# Side-chain changes in a minibinder against a bacterial AraC-like protein

Target sequence: MTTFAEFESAERAAGADAVIERQWAPLTVLDTHTHPFAARALVVQGELWLAVDRDGQHGAERRLGPGDRFELARDVPHRERYGPEGATYWVARKA

Starting binder sequence: SIEAEKIEKLFNDGISYIEAADHKKALKTFEKLLKRLRKKAPDLAAEVEAIYKKVKALPGLSPADVRKYRKQVVEVFFKFADRFGGF

A model of the two together, with the target as the first chain:
């Protein structure tokens, strides 16, 4: 079982500039957006669906639950929706 | 929200101008960003303003300036995104 401290240590060794825990309310929907930083995450509670929407095309949703990892390069368009209990993940960000 | 989206676009534009070493456009974009950000998140606006003043004092953006100030602005964007946006 990975702890936050172990996740943070590994991600900072891999070059992360920030490592935080994020909590999301039930049924939150974030429509397609981008950000100018890379993200690598580990889901620890709840669930979300993530889709990559390159070139104006909606990608297929991928369900992510506890123990699942995901990553997004900087500037990759994506959207997400959170399950009926929300979700918590740990995320490492590279500027 | 529509206002958060506008602020995110201005962050992105400012970061792109820094990457391009476009000193004038970076400064103009930060001025637009600050106008909106002061209303939405005054504490983050103070952080961006500190960066803006340092960049304004430069004669231009060297490669080292680009790396330094891009990183600083992105780190403020981390805080904005945590509060109002996605990842």
């Amino acid at each position: 079982m990975t702890t936050f401290a172990e996740f943070e240590s590994a991600e900072r060794a891999a070059g992360a500039d920030a490592v935080i825990e994020r909590q999301w309310a039930p049924l939150t929907v974030l429509d397609t957006h981008t950000h100018p930083f890379a993200a690598r995450a580990l889901v620890v509670q709840g669930e979300l669906w993530l889709a990559v929407d390159r070139d104006g095309q909606h990608g297929a949703e991928r369900r992510l639950g506890p123990g699942d990892r995901f990553e997004l390069a900087r500037d990759v368009p994506h959207r997400e929706r959170y399950g009926p209990e929300g979700a918590t993940y740990w995320v490492a960000r590279k500027a | 929200s529509i206002e958060a989206e506008k602020i995110e676009k201005l962050f992105n534009d400012g970061i792109s101008y820094i990457e391009a070493a476009d000193h004038k456009k970076a400064l103009k974009t930060f001025e637009k960003l600050l106008k909106r950000l002061r209303k939405k998140a005054p504490d983050l606006a103070a952080e961006v303003e500190a960066i803006y003043k340092k960049v304004k004092a430069l004669p231009g953006l060297s490669p080292a300036d680009v790396r330094k100030y891009r990183k600083q602005v992105v780190e403020v964007f981390f805080k904005f995104a945590d509060r109002f946006g996605g990842f």

All structures here were computed rather than measured, so every effect on binding is a prediction.

## Val74Trp

Binder Val74, in helix 4, lay against target Phe37 and Ala95. With tryptophan in its place, the mutant scored below the starting design, which remained the reference, the best design so far. The complex could not be modeled reliably, perhaps because an indole needed more room than valine had occupied.

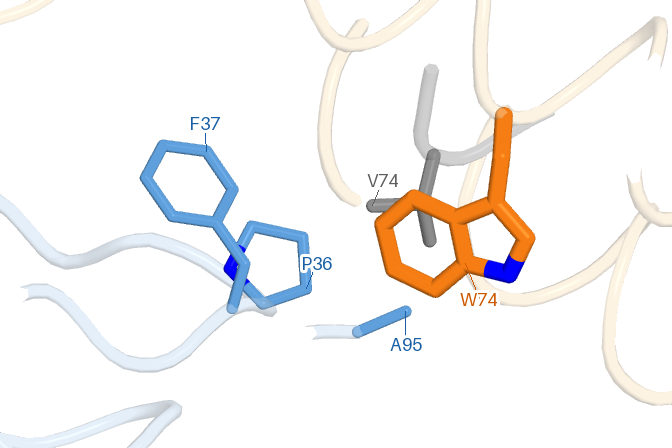
Val74Trp is shown near target Pro36, Phe37 and Ala95, with the old side chain gray, the new one orange and target residues blue. Here and below, any dashes link polar atoms that lie close in one sampled model; only those that persist from model to model count as bonds in the text.

## Glu8Ala + Phe77Thr

Binder Glu8, in helix 1, had no lasting contact, while Phe77, in helix 4, touched target Pro36. The double mutant scored above the reference and replaced it.

Both new side chains met target Pro36. Binder Asn12 gained contacts with target Pro36 and Arg74, while binder Ile15 and Glu19 lost theirs. Binder Arg70 exchanged a hydrogen bond for a salt bridge to target Asp17. Alanine plausibly suited the nonpolar proline ring better than glutamate, but neither change was tested alone.

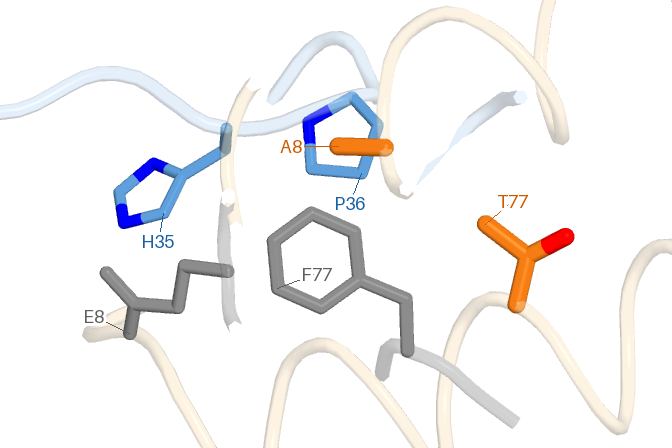
Glu8Ala and Phe77Thr are shown beside target His35 and Pro36.

## Thr77Phe + Gly85Phe

Binder Thr77, touching target Pro36, reverted to phenylalanine, and another phenylalanine replaced Gly85, a binder loop residue with no steady partner. This mutant scored far above the reference, and both changes were kept.

Phe77 reached target Pro36 and Ala95, and Phe85 also settled against Pro36. Aromatic rings stack well on proline, so fuller burial of this target loop probably outweighed the contacts lost elsewhere, although each ring's share was unresolved.

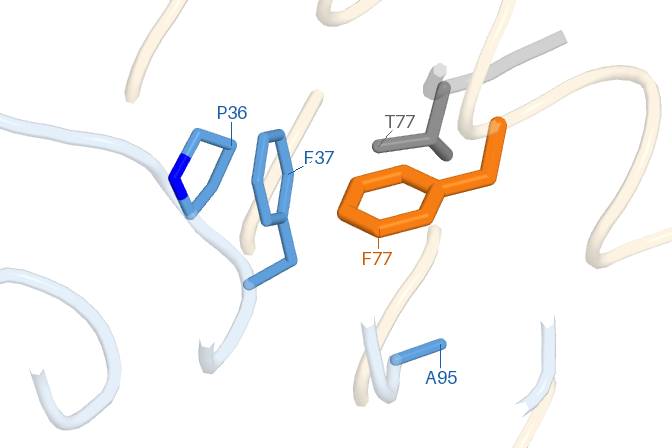
Thr77Phe is shown with target Pro36, Phe37 and Ala95.

## Arg70Asn + Phe87Tyr

Binder Arg70, in helix 4, paired with target Asp17, and Phe87, ending the binder loop, touched target Trp24 and His35. Changing both gave a score below the reference.

Asn70 had no steady partner. Tyr87 lay against target Leu30 and His33, its backbone hydrogen-bonded to target Arg22. Losing the salt bridge was a plausible cost, though tyrosine may have contributed.

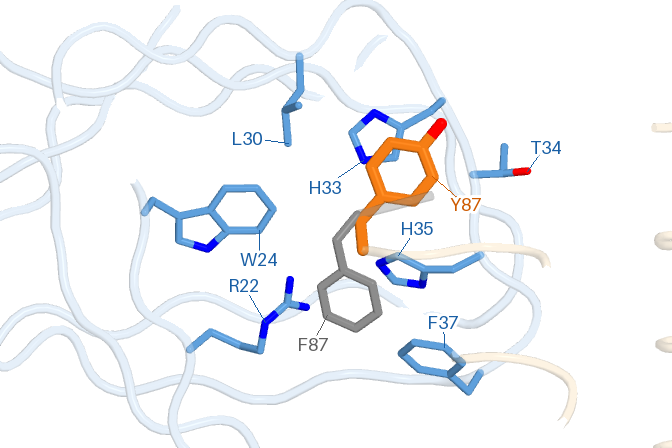
Phe87Tyr is shown among target Arg22, Trp24, Leu30, His33 and His35.

## Phe77Trp + Phe87Ile

Binder Phe77 contacted target Pro36 and Ala95, and binder Phe87 contacted target Trp24 and His35. The mutant carrying tryptophan and isoleucine scored far below the reference.

Trp77 touched target Pro36 and Phe37 but not Ala95, while Ile87 moved to target Phe70 and Glu80. Binder Asn12 and Ala81 also lost contacts. Either the bulkier ring or the relocated chain end could have disturbed the fit.

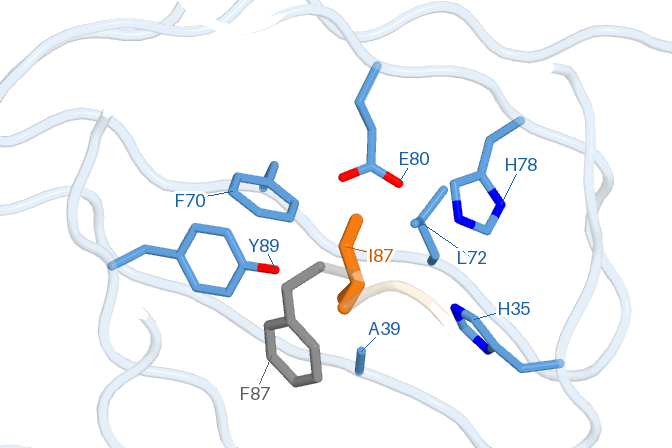
Phe87Ile is shown near target His35, Phe70, Glu80 and Tyr89, with the old binder overlaid on the new pose.

## Gly86Pro

Gly86, in the binder loop, had no persistent target contact. Proline there scored above the reference and was carried forward.

Its backbone accepted a hydrogen bond from target Arg22, while binder Ala81 lost touch with target Pro36. Proline restricts a backbone that glycine leaves flexible, so it may have held the loop in a shape suited to the target.

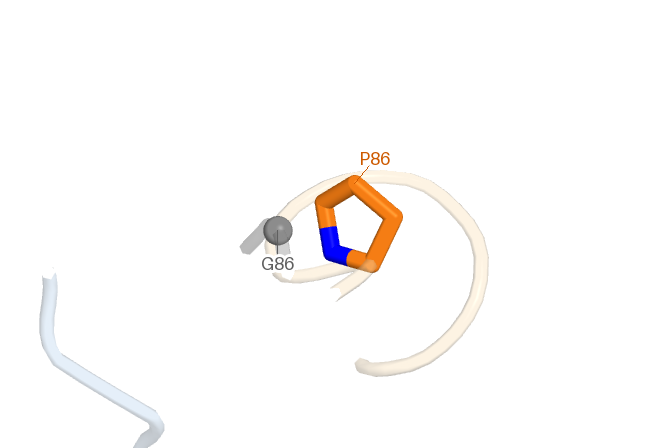
Gly86Pro is shown with no target residue near enough to draw.

## Phe85His + Pro86Ile

Binder Phe85 covered target His35 and Pro36, and binder Pro86 hydrogen-bonded to target Arg22. Their joint replacement scored far below the reference.

His85 only grazed target Arg22, and Ile86 only brushed target Trp24. The binder shifted, losing contacts made by its Ala8, Asn12 and Arg70. Removing a hydrophobic ring and a backbone restraint together probably loosened the loop.

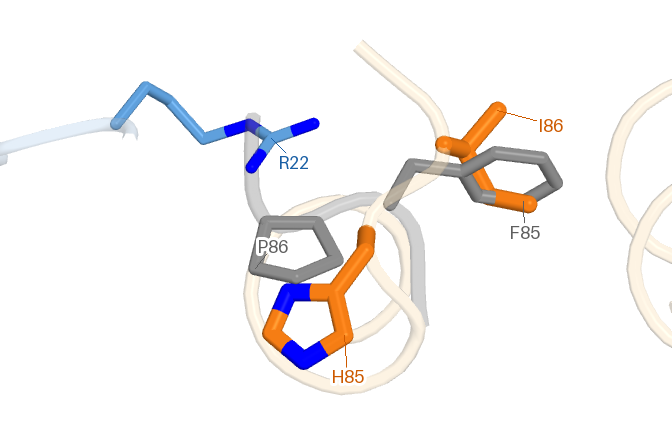
Phe85His and Pro86Ile are shown near target Arg22, with the old binder overlaid on the new pose.

## Arg70Tyr + Val74Lys

Binder Arg70 formed the salt bridge to target Asp17, and binder Val74 sat against target Asp17 and Ala95. With tyrosine and lysine, the score fell far below the reference.

Tyr70 made no steady contact, but Lys74 took over the bridge. Binder Phe77 and Phe78 lost target Phe37 and Ala18, respectively, suggesting that a relocated charge pair could not compensate for poorer packing.

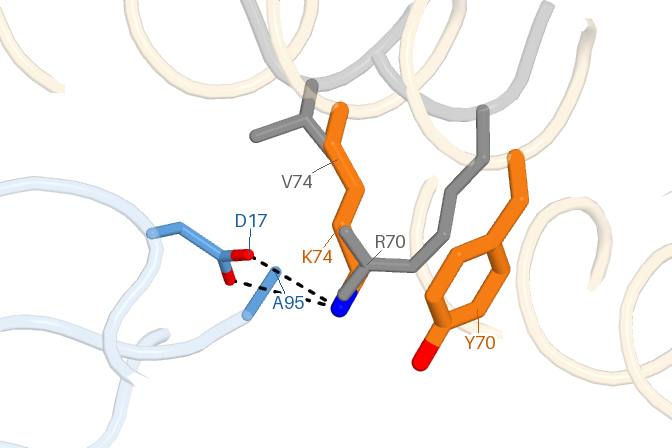
Arg70Tyr and Val74Lys are shown with target Asp17 and Ala95.

## Val74His + Phe85Thr

More polar residues replaced binder Val74, which touched target Asp17 and Ala95, and binder Phe85, which touched target His35 and Pro36. The result scored far below the reference. No dependable arrangement emerged, so contacts could not explain the result, though lost hydrophobic packing was a reasonable suspect.

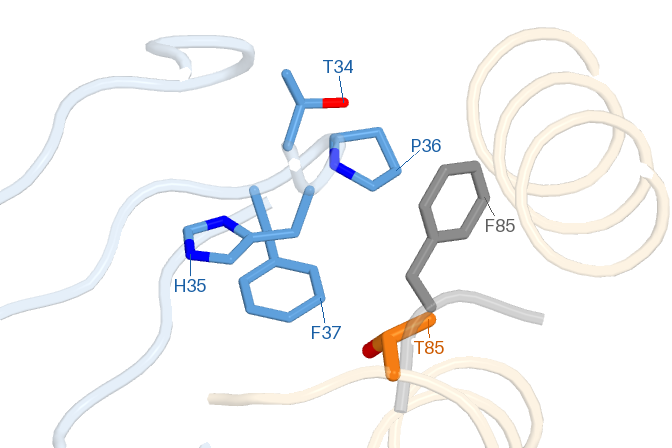
Phe85Thr is shown beside target Thr34, His35, Pro36 and Phe37.

## Asn12Ser + Phe78Trp

Binder Asn12, in helix 1, touched target Arg74. Binder Phe78, in helix 4, nestled among target Asp17, Ala18, Phe37, Arg93 and Ala95. This pair of changes scored below the reference.

Ser12 hydrogen-bonded to Arg74, and Trp78 kept the old partners and added target Lys94. However, binder Phe77 lost target Phe37. The larger ring may have displaced its neighbor, although serine's effect was not isolated.

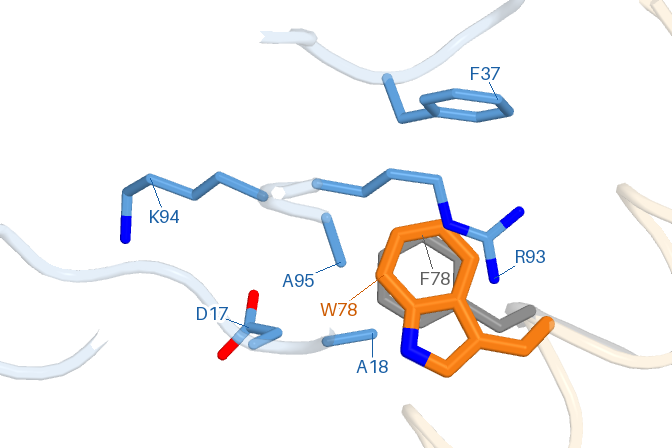
Phe78Trp is shown among target Asp17, Ala18, Phe37, Arg93, Lys94 and Ala95.

## Phe87Gln

Binder Phe87 now rested against target Trp24, Leu30 and His33, its backbone hydrogen-bonded to target Arg22. Glutamine scored about level with the reference, which was retained.

Gln87 preserved all these contacts except Trp24. The aromatic ring therefore seemed dispensable, perhaps because the backbone bond did not depend on it.

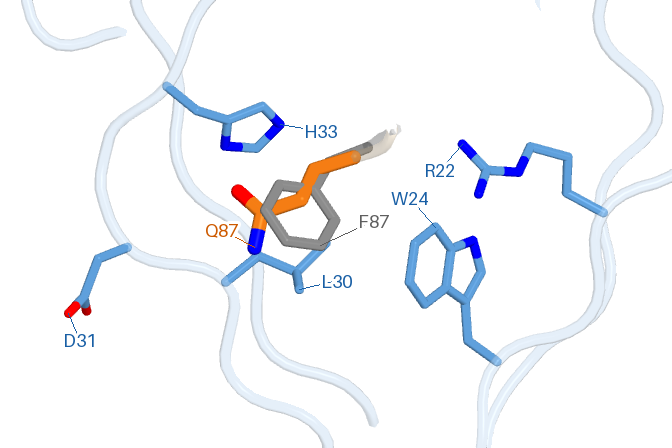
Phe87Gln is shown with target Arg22, Trp24, Leu30 and His33.

## Phe78Val

Valine replaced binder Phe78 amid target Asp17, Ala18, Phe37, Arg93 and Ala95. This single change scored far below the reference.

Val78 reached only Ala18, and binder Phe77 and Phe85 lost target Phe37 and His35, respectively. Being hydrophobic was apparently insufficient: the side chain also had to fill the site and support the surrounding packing.

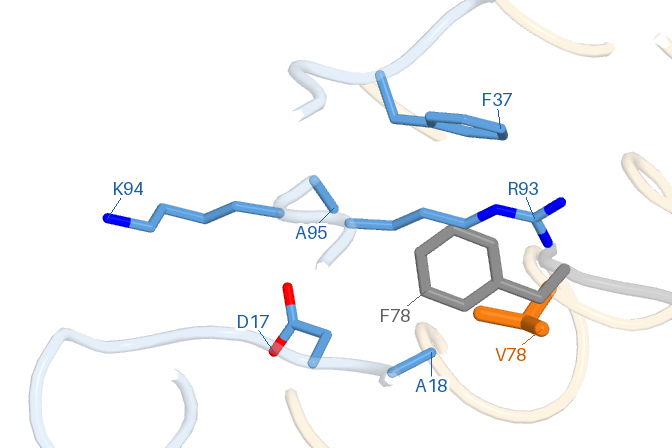
Phe78Val is shown among target Asp17, Ala18, Phe37, Arg93 and Ala95.

## Glu75Asp + Phe87Gln

Binder Glu75, in helix 4, lacked a steady partner, while binder Phe87 met target Arg22, Trp24, Leu30 and His33. The mutant roughly tied with the reference and was not adopted.

Asp75 also stayed unengaged, and Gln87 behaved as it had alone. Shortening an acidic side chain outside the contact surface seemed to matter little.

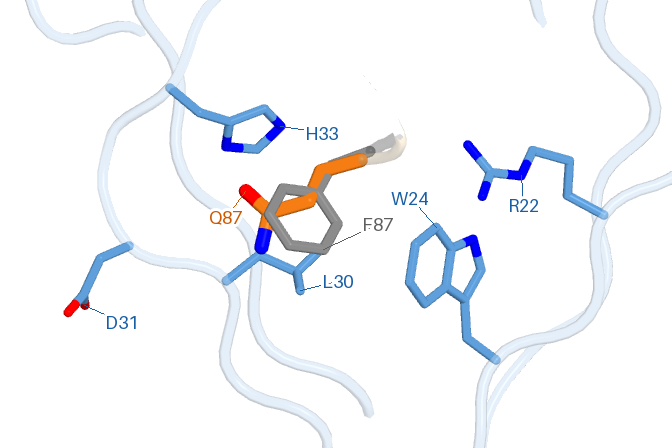
Phe87Gln is shown beside target Arg22, Trp24, Leu30 and His33.

## Val74His + Phe87Glu

Binder Val74 adjoined target Asp17 and Ala95, and binder Phe87 engaged target Arg22, Trp24, Leu30 and His33. Histidine and glutamate together scored far below the reference.

Glu87 formed salt bridges with target Arg22 and Arg93, but His74 missed Ala95, and binder Asn12, Phe77 and Pro86 all lost interactions. The new charge pairs apparently could not offset these losses, which either change might have caused.

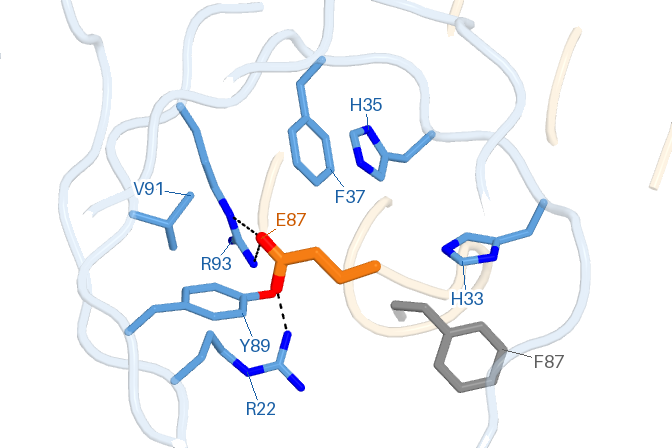
Phe87Glu is shown with target Arg22, His33, His35, Phe37 and Arg93.

## Ala8Val

Binder Ala8 presented its methyl group to target Pro36. Enlarging it to valine gave a score below the reference.

Val8 still touched that proline, as binder Ala81 now did, but binder Asn12 and Phe77 lost target Arg74 and Phe37, respectively. The branched side chain may have hindered the close approach of helix 1.

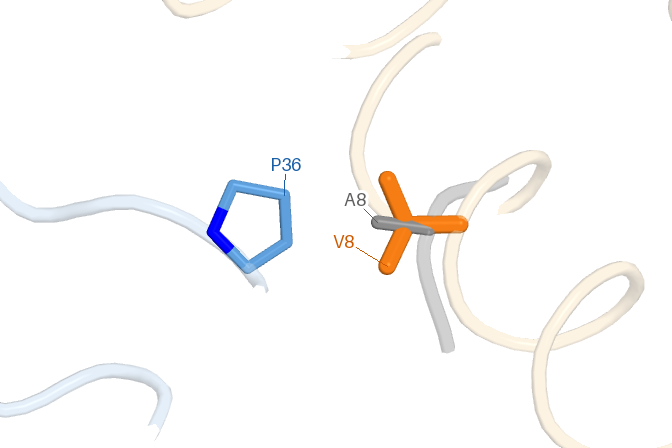
Ala8Val is shown against target Pro36.

## Ala8Tyr + Phe85Gln

Binder Ala8 and Phe85 both touched target Pro36, with Phe85 also reaching target His35. The mutant scored far below the reference.

Tyr8 stayed against Pro36, while Gln85 traded the ring's packing for a hydrogen bond to the backbone of target Thr34. Crowding at position 8 and reduced burial at 85 were both plausible costs.

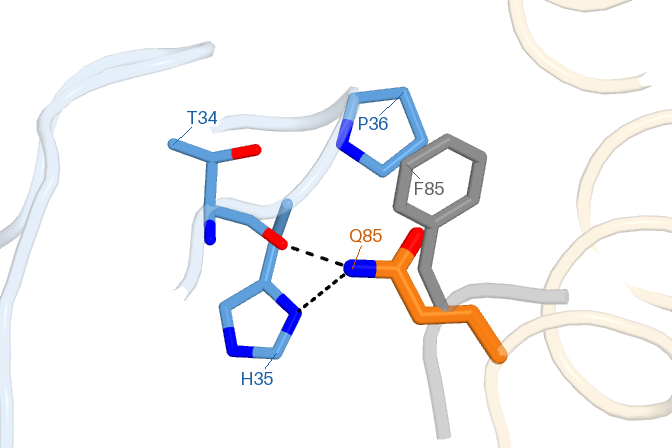
Phe85Gln is shown near target Thr34, His35 and Pro36.

## Glu8Ala + Gly85Phe + Gly86Pro

The best design overall carried these three changes and retained the original Phe77. It scored far above the start, and its interface was predicted with confidence.

Final binder sequence: SIEAEKIAKLFNDGISYIEAADHKKALKTFEKLLKRLRKKAPDLAAEVEAIYKKVKALPGLSPADVRKYRKQVVEVFFKFADRFFPF

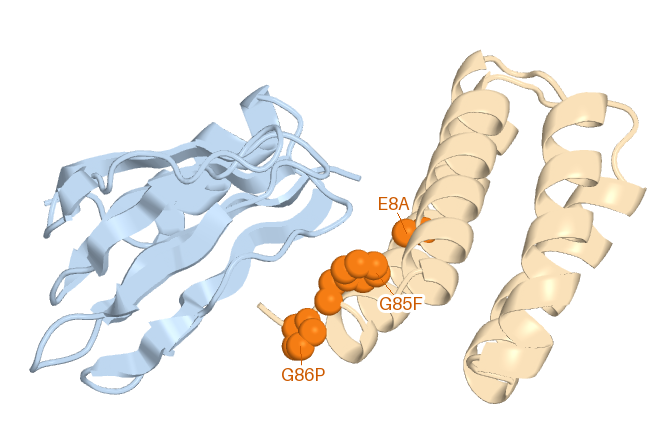
The final complex is shown with the target pale blue, the binder pale orange and side chains differing from the start as orange spheres.

## What the target wanted from a binder

The predictions favored close hydrophobic packing around target His35, Pro36, Phe37 and Ala95. Phenylalanines at binder positions 77, 78 and 85 supplied much of it, with the clearest evidence for Phe78. Small nonpolar residues, alanine at 8 and valine at 74, completed the fit, and proline was preferred at 86.

Around this core, binder Arg70 and Asp82 paired with target Asp17 and Arg93, respectively, although neither bridge was tested alone. Binder position 87 tolerated glutamine, and 75 tolerated aspartate.

The predictions disfavored extra bulk at binder positions 8 and 74 and a small side chain at 78. On the weaker evidence of paired changes, they also disfavored tryptophan at 77 or 78, polar residues at 74 or 85, and new hydrogen bonds or salt bridges gained at the expense of the aromatic packing.